# Mutations in a nanobody modelled against bacterial dephospho-CoA kinase

Target, bacterial dephospho-CoA kinase: MLNVGLTGGIACGKSTVAGMFVKNGAHLIDFDRLAHEIQEPGKPAWQEVVKIFGKEILSPDGGIDRVKLGNIVFTDKEKLTKLNRIVHPLIYKEWLARQEKISQKDNHAIILADVPLLFEGRMQHLFDLTILVLIAPEEQIRRLMARNHISRGDAEQRLKSQMPIDEKNALADIVIDNKNGISETEKTVKQVWRELLMREKQKQ

Starting nanobody (both chains are numbered sequentially): QVQLQESGGGLVQPGGSLRLSCAASGSISSFLYIGWYRQPPGKQREWVATIFQDGLKIYADSVKGRFAISRDNAKNTVYLQMNDLKPEDTAVYYCNANGRRTNSWGQGTQVTVSS

The two are predicted to dock like this:
């Protein structure tokens, strides 16, 4: 079994690359989805988040209003740290439980964890290796402006809110440059997939 | 290749305590995480507890507050302190160490909680 962390810069096409790996045989665990699931109303993480951040972050249905919570933690690193201390252990618990279930059915499984902000959260040591999906910063800006209907200045600020791409590139074990369209990216993913199979075999 | 050997299992009464040990044949400081798993009679193996390289510890809900995972890097050993044992804790307990080049399992140690 091989544990792979997948991440990407904003607007880099990480979900497309994840889909290509799944098509080749990877088992996907979506950390963002896990984070939402563990924070559903009444669950332990929901209770702790409400205790720390107050009921004003709730929607009328009792769910956490992700926009309100996001606005609070985006501007306050100490509150972001408190939120992560609640959420990360529960994500890891679910991740380990799912790994065990997968490995019982496929002991040579390649498990791809889709982790937003993997390097910013310093989560790289959880994985056997990490894959970074990137594109040129100018293309990130262009895609953000088009997708989110925002100014170039706003798109640039969003990129600056994340770890610089050069720093991520130095930390990643494998880099997939998604600059040349889907066909070229599929070829690269197939080559990386063969490397993953070899590393899983060596780990055994 | 690192080998793992569990010890400390046995028969214990409900409410009793046991300490399991997982001795490694080499350094444990390089593993990304080390965990305990258990296989109850007639059931699939289930995750129990994990200690990460940075010292983070996490537990299954069924054992939280009763079990404590720890490690001693100098002795290359991981421990599972099991307190307030219940009949449902009866299982074969396995140690697993997960590193970049190794995924090692021990042979298992039997824990039986019976009156």

The structures and binding outcomes described here are all computed predictions, not measurements.

1. Y33R+I58M+Y59F+T102I is made on the starting nanobody, the first template. Y33 in CDR1 hydrogen-bonds to target N3 and Q99 and lies against W95 and L96. I58 in CDR2 contacts target P89, Y92, K93 and L96, while Y59 and T102 are peripheral. The variant ranks much worse and has no reliable binding pose. Replacing an aromatic ring with a charge beside hydrophobic residues may be costly, though no mutation is tested alone.

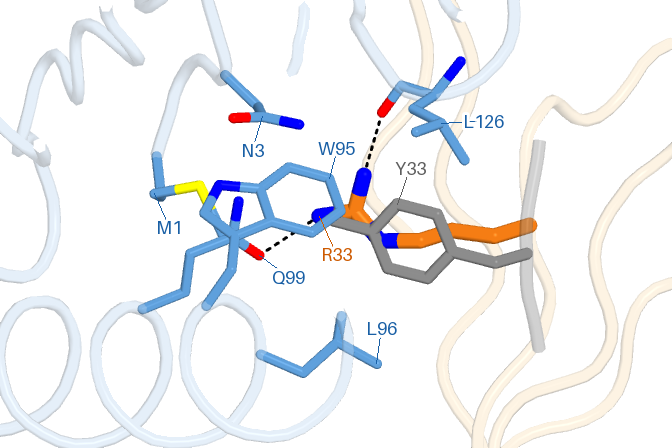
Y33R near target N3, W95, L96 and Q99, with the old side chain gray, the new one orange and target residues blue. In every panel, a dashed line is a polar contact in that particular model; some don't hold up in repeat predictions, and the text doesn't count them.

2. F52K+N98L+R101K alters CDR2 and CDR3. F52 rests on target Y92 and L126, N98 hydrogen-bonds to target K203, and R101 grazes Q202 and K203. Predicted binding is greatly reduced, and the complex cannot be modelled with confidence. Lysine is probably ill suited to the nonpolar site of F52, and leucine cannot make the side-chain hydrogen bond of N98.

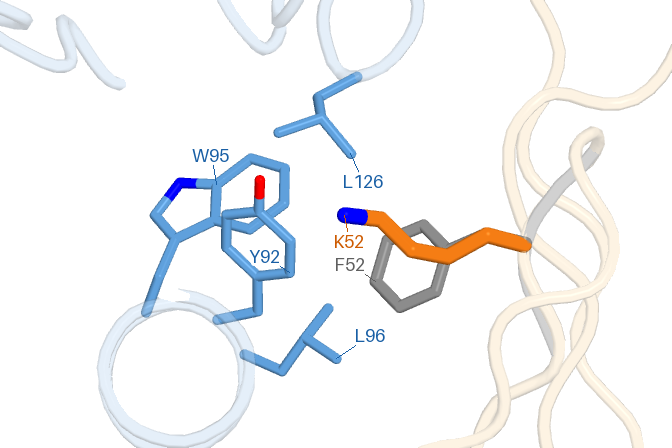
F52K overlaid on the template's pose, with target Y92, W95, L96 and L126.

3. Y33W+I58L+R100S+N103Y changes both Y33 and I58, which share target L96. It also replaces R100 in CDR3, which hydrogen-bonds to the backbone of target D128 and forms a salt bridge with D173, and N103, which just reaches target K203. This is a much poorer predicted binder, with no dependable pose. Tryptophan's bulk and the loss of the arginine contacts are both possible causes.

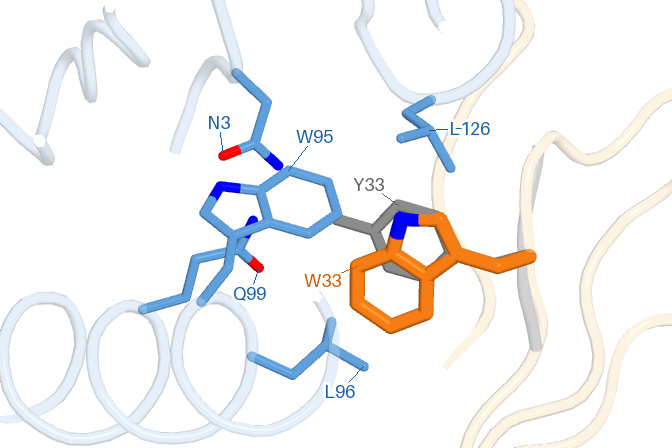
Y33W overlaid on the template's pose, with target N3, W95, L96, Q99 and L126.

4. In T50A+D54W+R101P, the main contact at stake is between T50 in CDR2 and target L96. D54 has no consistent partner and R101 is marginal. The variant ranks far worse, and its placement is uncertain. The original contacts explain little, although alanine offers less packing surface and proline could reshape CDR3.

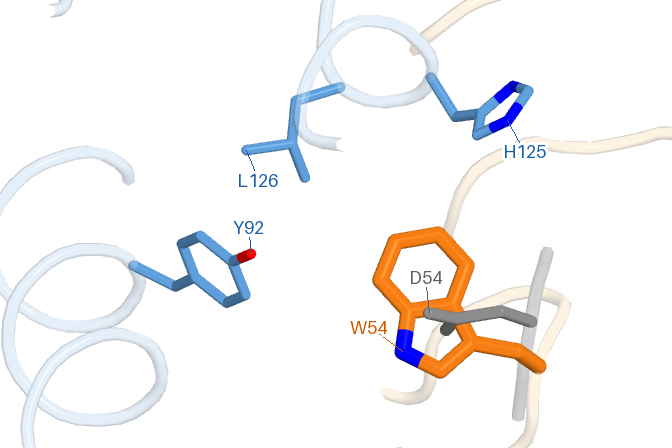
D54W with target Y92, H125 and L126.

5. F52Y+N98S+G99P+T102D adds a hydroxyl to the ring that meets target Y92 and L126 and shortens the residue bonded to target K203. G99 and T102 lie at the edge of the interface. Predicted binding is sharply reduced, with no trustworthy pose. The hydroxyl may lack a partner, or proline may forbid a backbone shape that glycine allows.

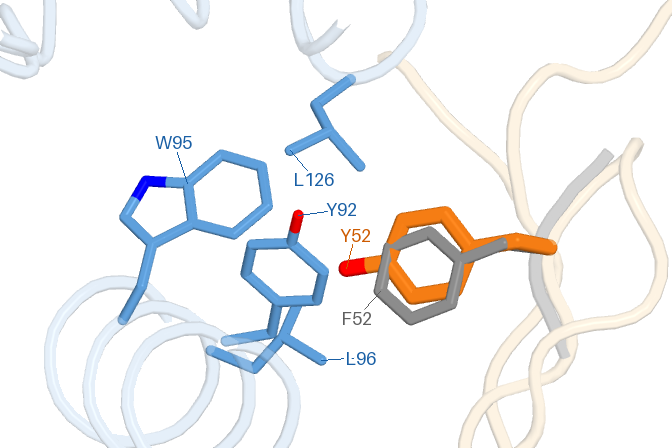
F52Y overlaid on the template's pose, with target Y92, W95, L96 and L126.

6. I58V removes one methyl group from the CDR2 residue that contacts P89, Y92, K93 and L96 on a target helix. The variant ranks much better and becomes the template. V58 packs against target P89 alone, so the gain does not come from more contacts at this position. A shorter side chain that is still β-branched may let the neighbouring residues settle more closely onto the helix.

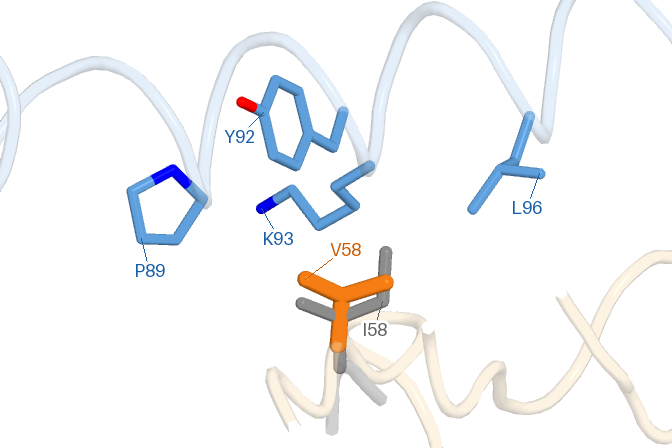
I58V with target P89, Y92, K93 and L96.

7. Y33F+F52Y+G99Y+R100D removes the hydroxyl bonded to target N3 and Q99 and adds one to F52, which now contacts target L96 as well as Y92 and L126. In this template the G99 backbone hydrogen-bonds to target K203, and R100 still pairs with D173. The result is a far poorer predicted binder without a credible pose. Aspartate at binder position 100 could be repelled by target D128 and D173, one of several possible liabilities.

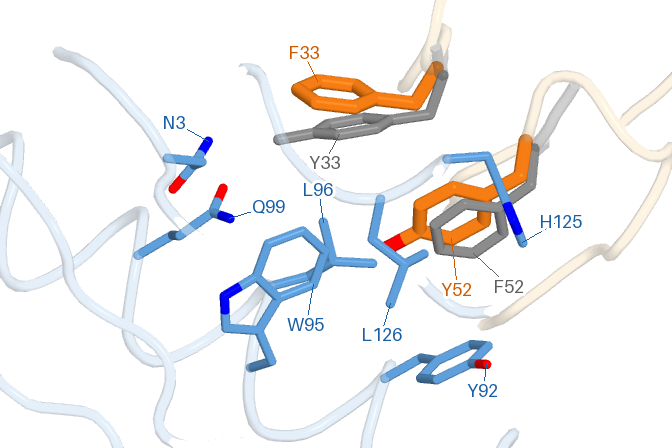
F52Y and Y33F overlaid on the template's pose, with target N3, Y92, W95, L96, Q99 and L126.

8. T50S+F52Y+D54Q+R101S alters T50 and F52, which both lie against target L96. D54 skims target H125, and R101 skims Q202 and K203. The variant ranks much worse and is not confidently positioned. Losing a methyl and gaining a hydroxyl makes the face against L96 more polar, which may weaken packing. F52Y recurs in poorly ranked variants, but always with other mutations.

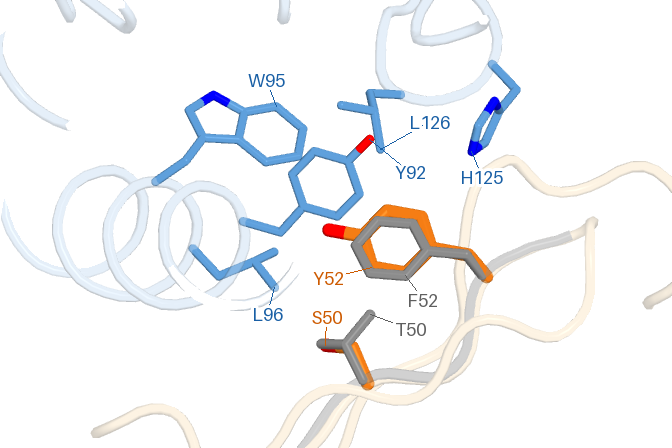
F52Y and T50S overlaid on the template's pose, with target Y92, W95, L96, H125 and L126.

9. L56V+Y59R+R100Y+N103S shortens L56, which contacts target Y92, and N103, which now rests on target K203. It also replaces the salt-bridging R100 and places a positive charge at Y59, near target K93. Predicted binding is strongly reduced, and no reliable complex emerges. Lost packing, the lost salt bridge and repulsion from K93 could each contribute.

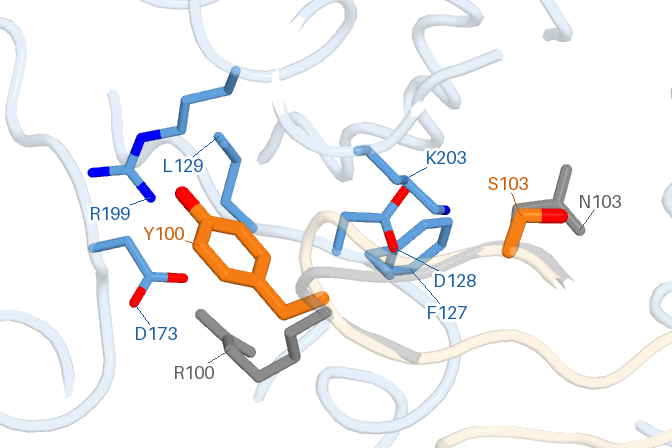
R100Y and N103S overlaid on the template's pose, with target F127, D128, L129, D173, R199 and K203.

10. R100P changes only the arginine that bonds to the target's D128 backbone and D173 side chain. The variant ranks worse. P100 makes only glancing contact with target D128. Proline has neither a charge nor a hydrogen-bond donor, so the loss of both polar interactions is the likely cost.

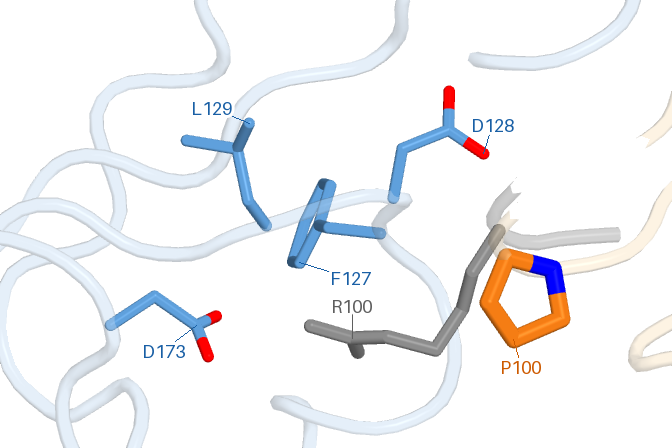
R100P with target F127, D128, L129 and D173.

11. F52R+Y59I+T102I replaces the ring lying on target Y92, L96 and L126, along with residues that only brush target K93 and K203. This variant is a much poorer predicted binder, and its pose is unresolved. As with lysine at position 52, a charge on this hydrophobic patch is a plausible cause, though it is not isolated.

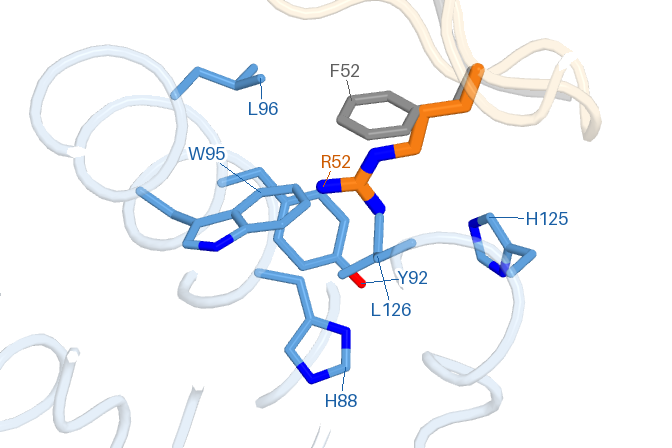
F52R overlaid on the template's pose, with target Y92, W95, L96 and L126.

12. F52P+N98D+G99W+R101D removes the same ring and rebuilds CDR3 where N98 and the G99 backbone hydrogen-bond to target K203, with R101 nearby. It ranks far worse, giving no convincing pose. Aspartates might be expected to suit a target lysine, but any such benefit is apparently outweighed, perhaps by lost aromatic packing or distorted loops.

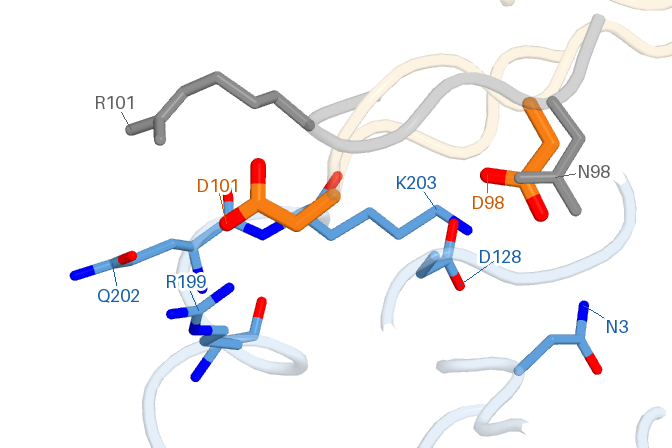
R101D and N98D overlaid on the template's pose, with target D128, R199, Q202 and K203.

13. R100L puts a hydrophobic side chain in place of the arginine bonded to target D128 and D173. Predicted binding is greatly reduced, and the nanobody has no well-defined placement. Leucine cannot satisfy this acidic site. Proline loses the same interactions at a smaller cost, perhaps because it is more compact or stiffens the loop.

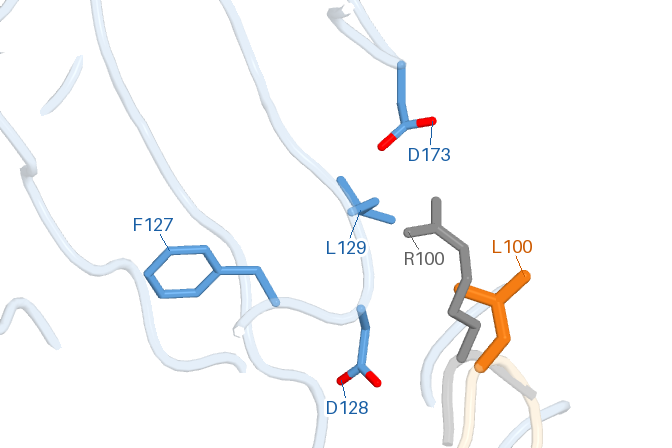
R100L with target F127, D128, L129 and D173.

14. L32Q+Y33D+G99N+R101L changes CDR1 and CDR3. L32 lightly touches target H125 to D128, Y33 covers target W95 and L96 while bonding to N3 and Q99, and G99 and R101 sit by target K203. The variant ranks much worse, with no confident model of the complex. Aspartate at position 33 is a likely contributor, since it is charged and too short to replace the ring.

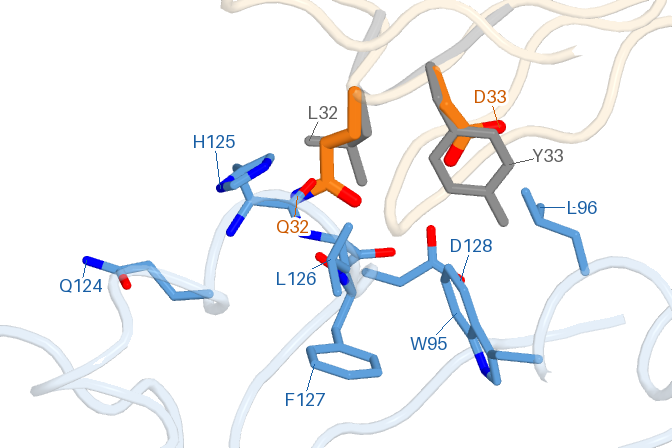
Y33D and L32Q overlaid on the template's pose, with target W95, L96, H125, L126 and D128.

15. F31I+Q53R+R100P+N103Y combines mutations in all three CDRs. F31 has no stable contact, Q53 grazes target H125, R100 bonds to target D128 and D173, and N103 lies against target K203. Predicted binding is improved, and this variant becomes the template. Y103 packs against target M1 as well as K203, P100 only brushes D128 and K203, and neither I31 nor R53 has a steady partner. Because R100P alone ranks worse, the other mutations appear to compensate for it. The larger surface of Y103 is a candidate, but its effect is not separated from theirs.

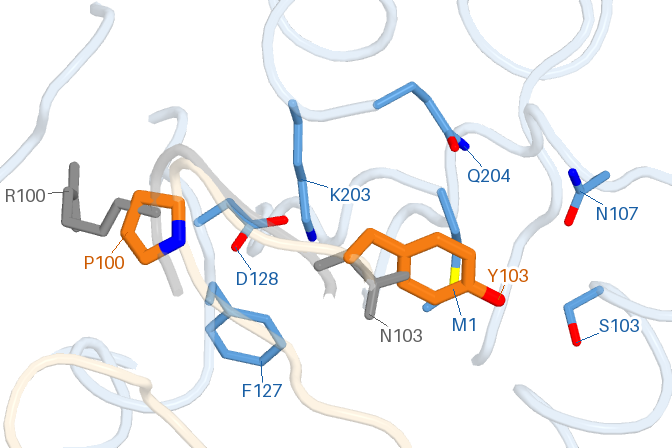
R100P and N103Y with target M1, D128, K203 and Q204.

16. G99Y adds a large ring to the CDR3 glycine whose backbone hydrogen-bonds to target K203. The variant is a poorer predicted binder. Y99 loses that bond and scarcely reaches target D128, while binder Y103 gives up target M1 and gains a hydrogen bond to Q204. The shift suggests that a bulky residue here rearranges the loop without adding useful packing.

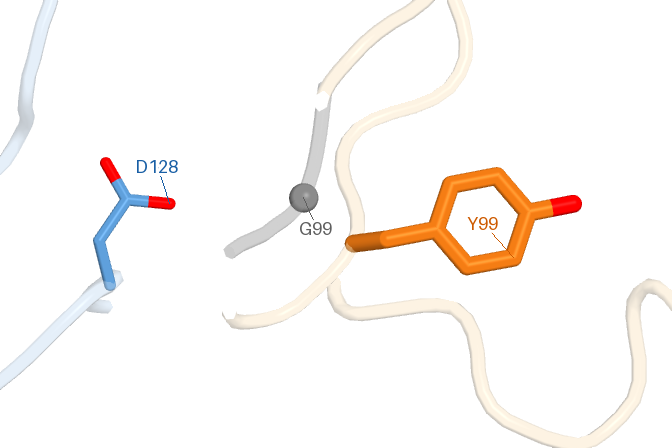
G99Y with target D128.

17. L32S+N98S+Y103H replaces L32, loosely touching target H125 to D128, N98, hydrogen-bonded to target K203, and Y103, lying on target M1 and K203. The variant ranks better and is carried forward as the template. S32 and H103 pack against target H125 and K203, respectively, and each hydrogen-bonds to its partner's backbone. S98 has no steady contact, and G99 loses its bond to K203. Binder Y33 trades its hydrogen bond to target Q99 for one to the L126 backbone and packs on L126, while framework Q44 gains contact with target Q104. Small polar residues reaching exposed target backbone may explain the gain, although the mutations cannot be credited individually.

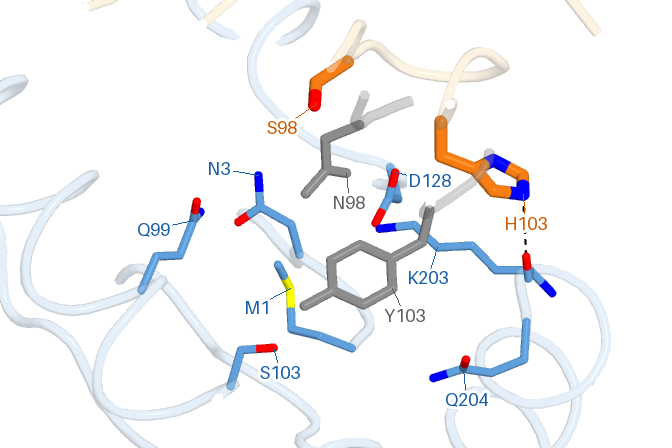
Y103H and N98S with target M1, N3, D128 and K203.

18. R53S+Y59D+G99R alters residues with only light contacts: R53 with target H125, Y59 with K93, and G99 with H125 and D128. Predicted binding is much reduced. R99 packs against target F127 and hydrogen-bonds to its backbone, but binder P100 loses its packing on target H125. S53 has no stable partner, and D59 remains marginal. As with G99Y, a large side chain may displace CDR3, though the CDR2 mutations could also be responsible.

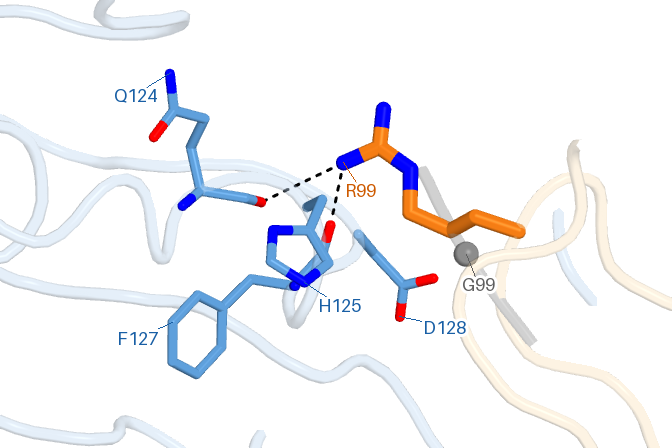
G99R with target Q124, H125, F127 and D128.

The best design is variant 17, which carries F31I+L32S+Q53R+I58V+N98S+R100P+N103H relative to the start. It ranks far better than the starting nanobody, and its interface is predicted with confidence.

Final nanobody: QVQLQESGGGLVQPGGSLRLSCAASGSISSISYIGWYRQPPGKQREWVATIFRDGLKVYADSVKGRFAISRDNAKNTVYLQMNDLKPEDTAVYYCNASGPRTHSWGQGTQVTVSS

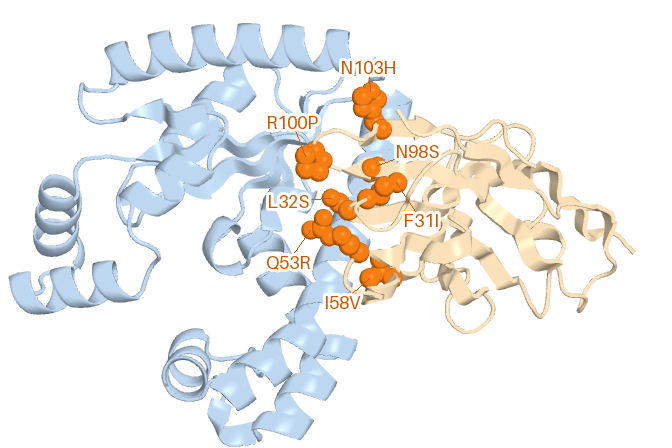
The final complex, with the target pale blue, the binder pale orange and side chains that differ from the start as orange spheres.

The predictions favor a largely hydrophobic binder face over target P89, Y92, W95, L96 and L126, supplied by Y33, W47, T50, F52, L56 and V58. Valine at position 58 is the only improvement traced to a single mutation. Tyrosine 33 and phenylalanine 52 appear worth keeping, since every variant altering either ranks much worse, although always alongside other changes. The nanobody framework also contributes, with salt bridges from R45 to target E100 and from D61 to target K93, packing of Y37 on E100, and contacts from Q44 and R45 to Q104. These positions were not varied.

Around this core, the predictions favor side chains that hydrogen-bond to the target backbone, as S32 does at H125, Y33 at L126 and H103 at K203. Binder position 100 can hold arginine, which pairs with target D173, or, in the company of other mutations, proline, which packs on H125 in the final design. The predictions disfavor leucine at position 100 and bulk in place of glycine 99, and, less conclusively, charged or more polar replacements on the hydrophobic face.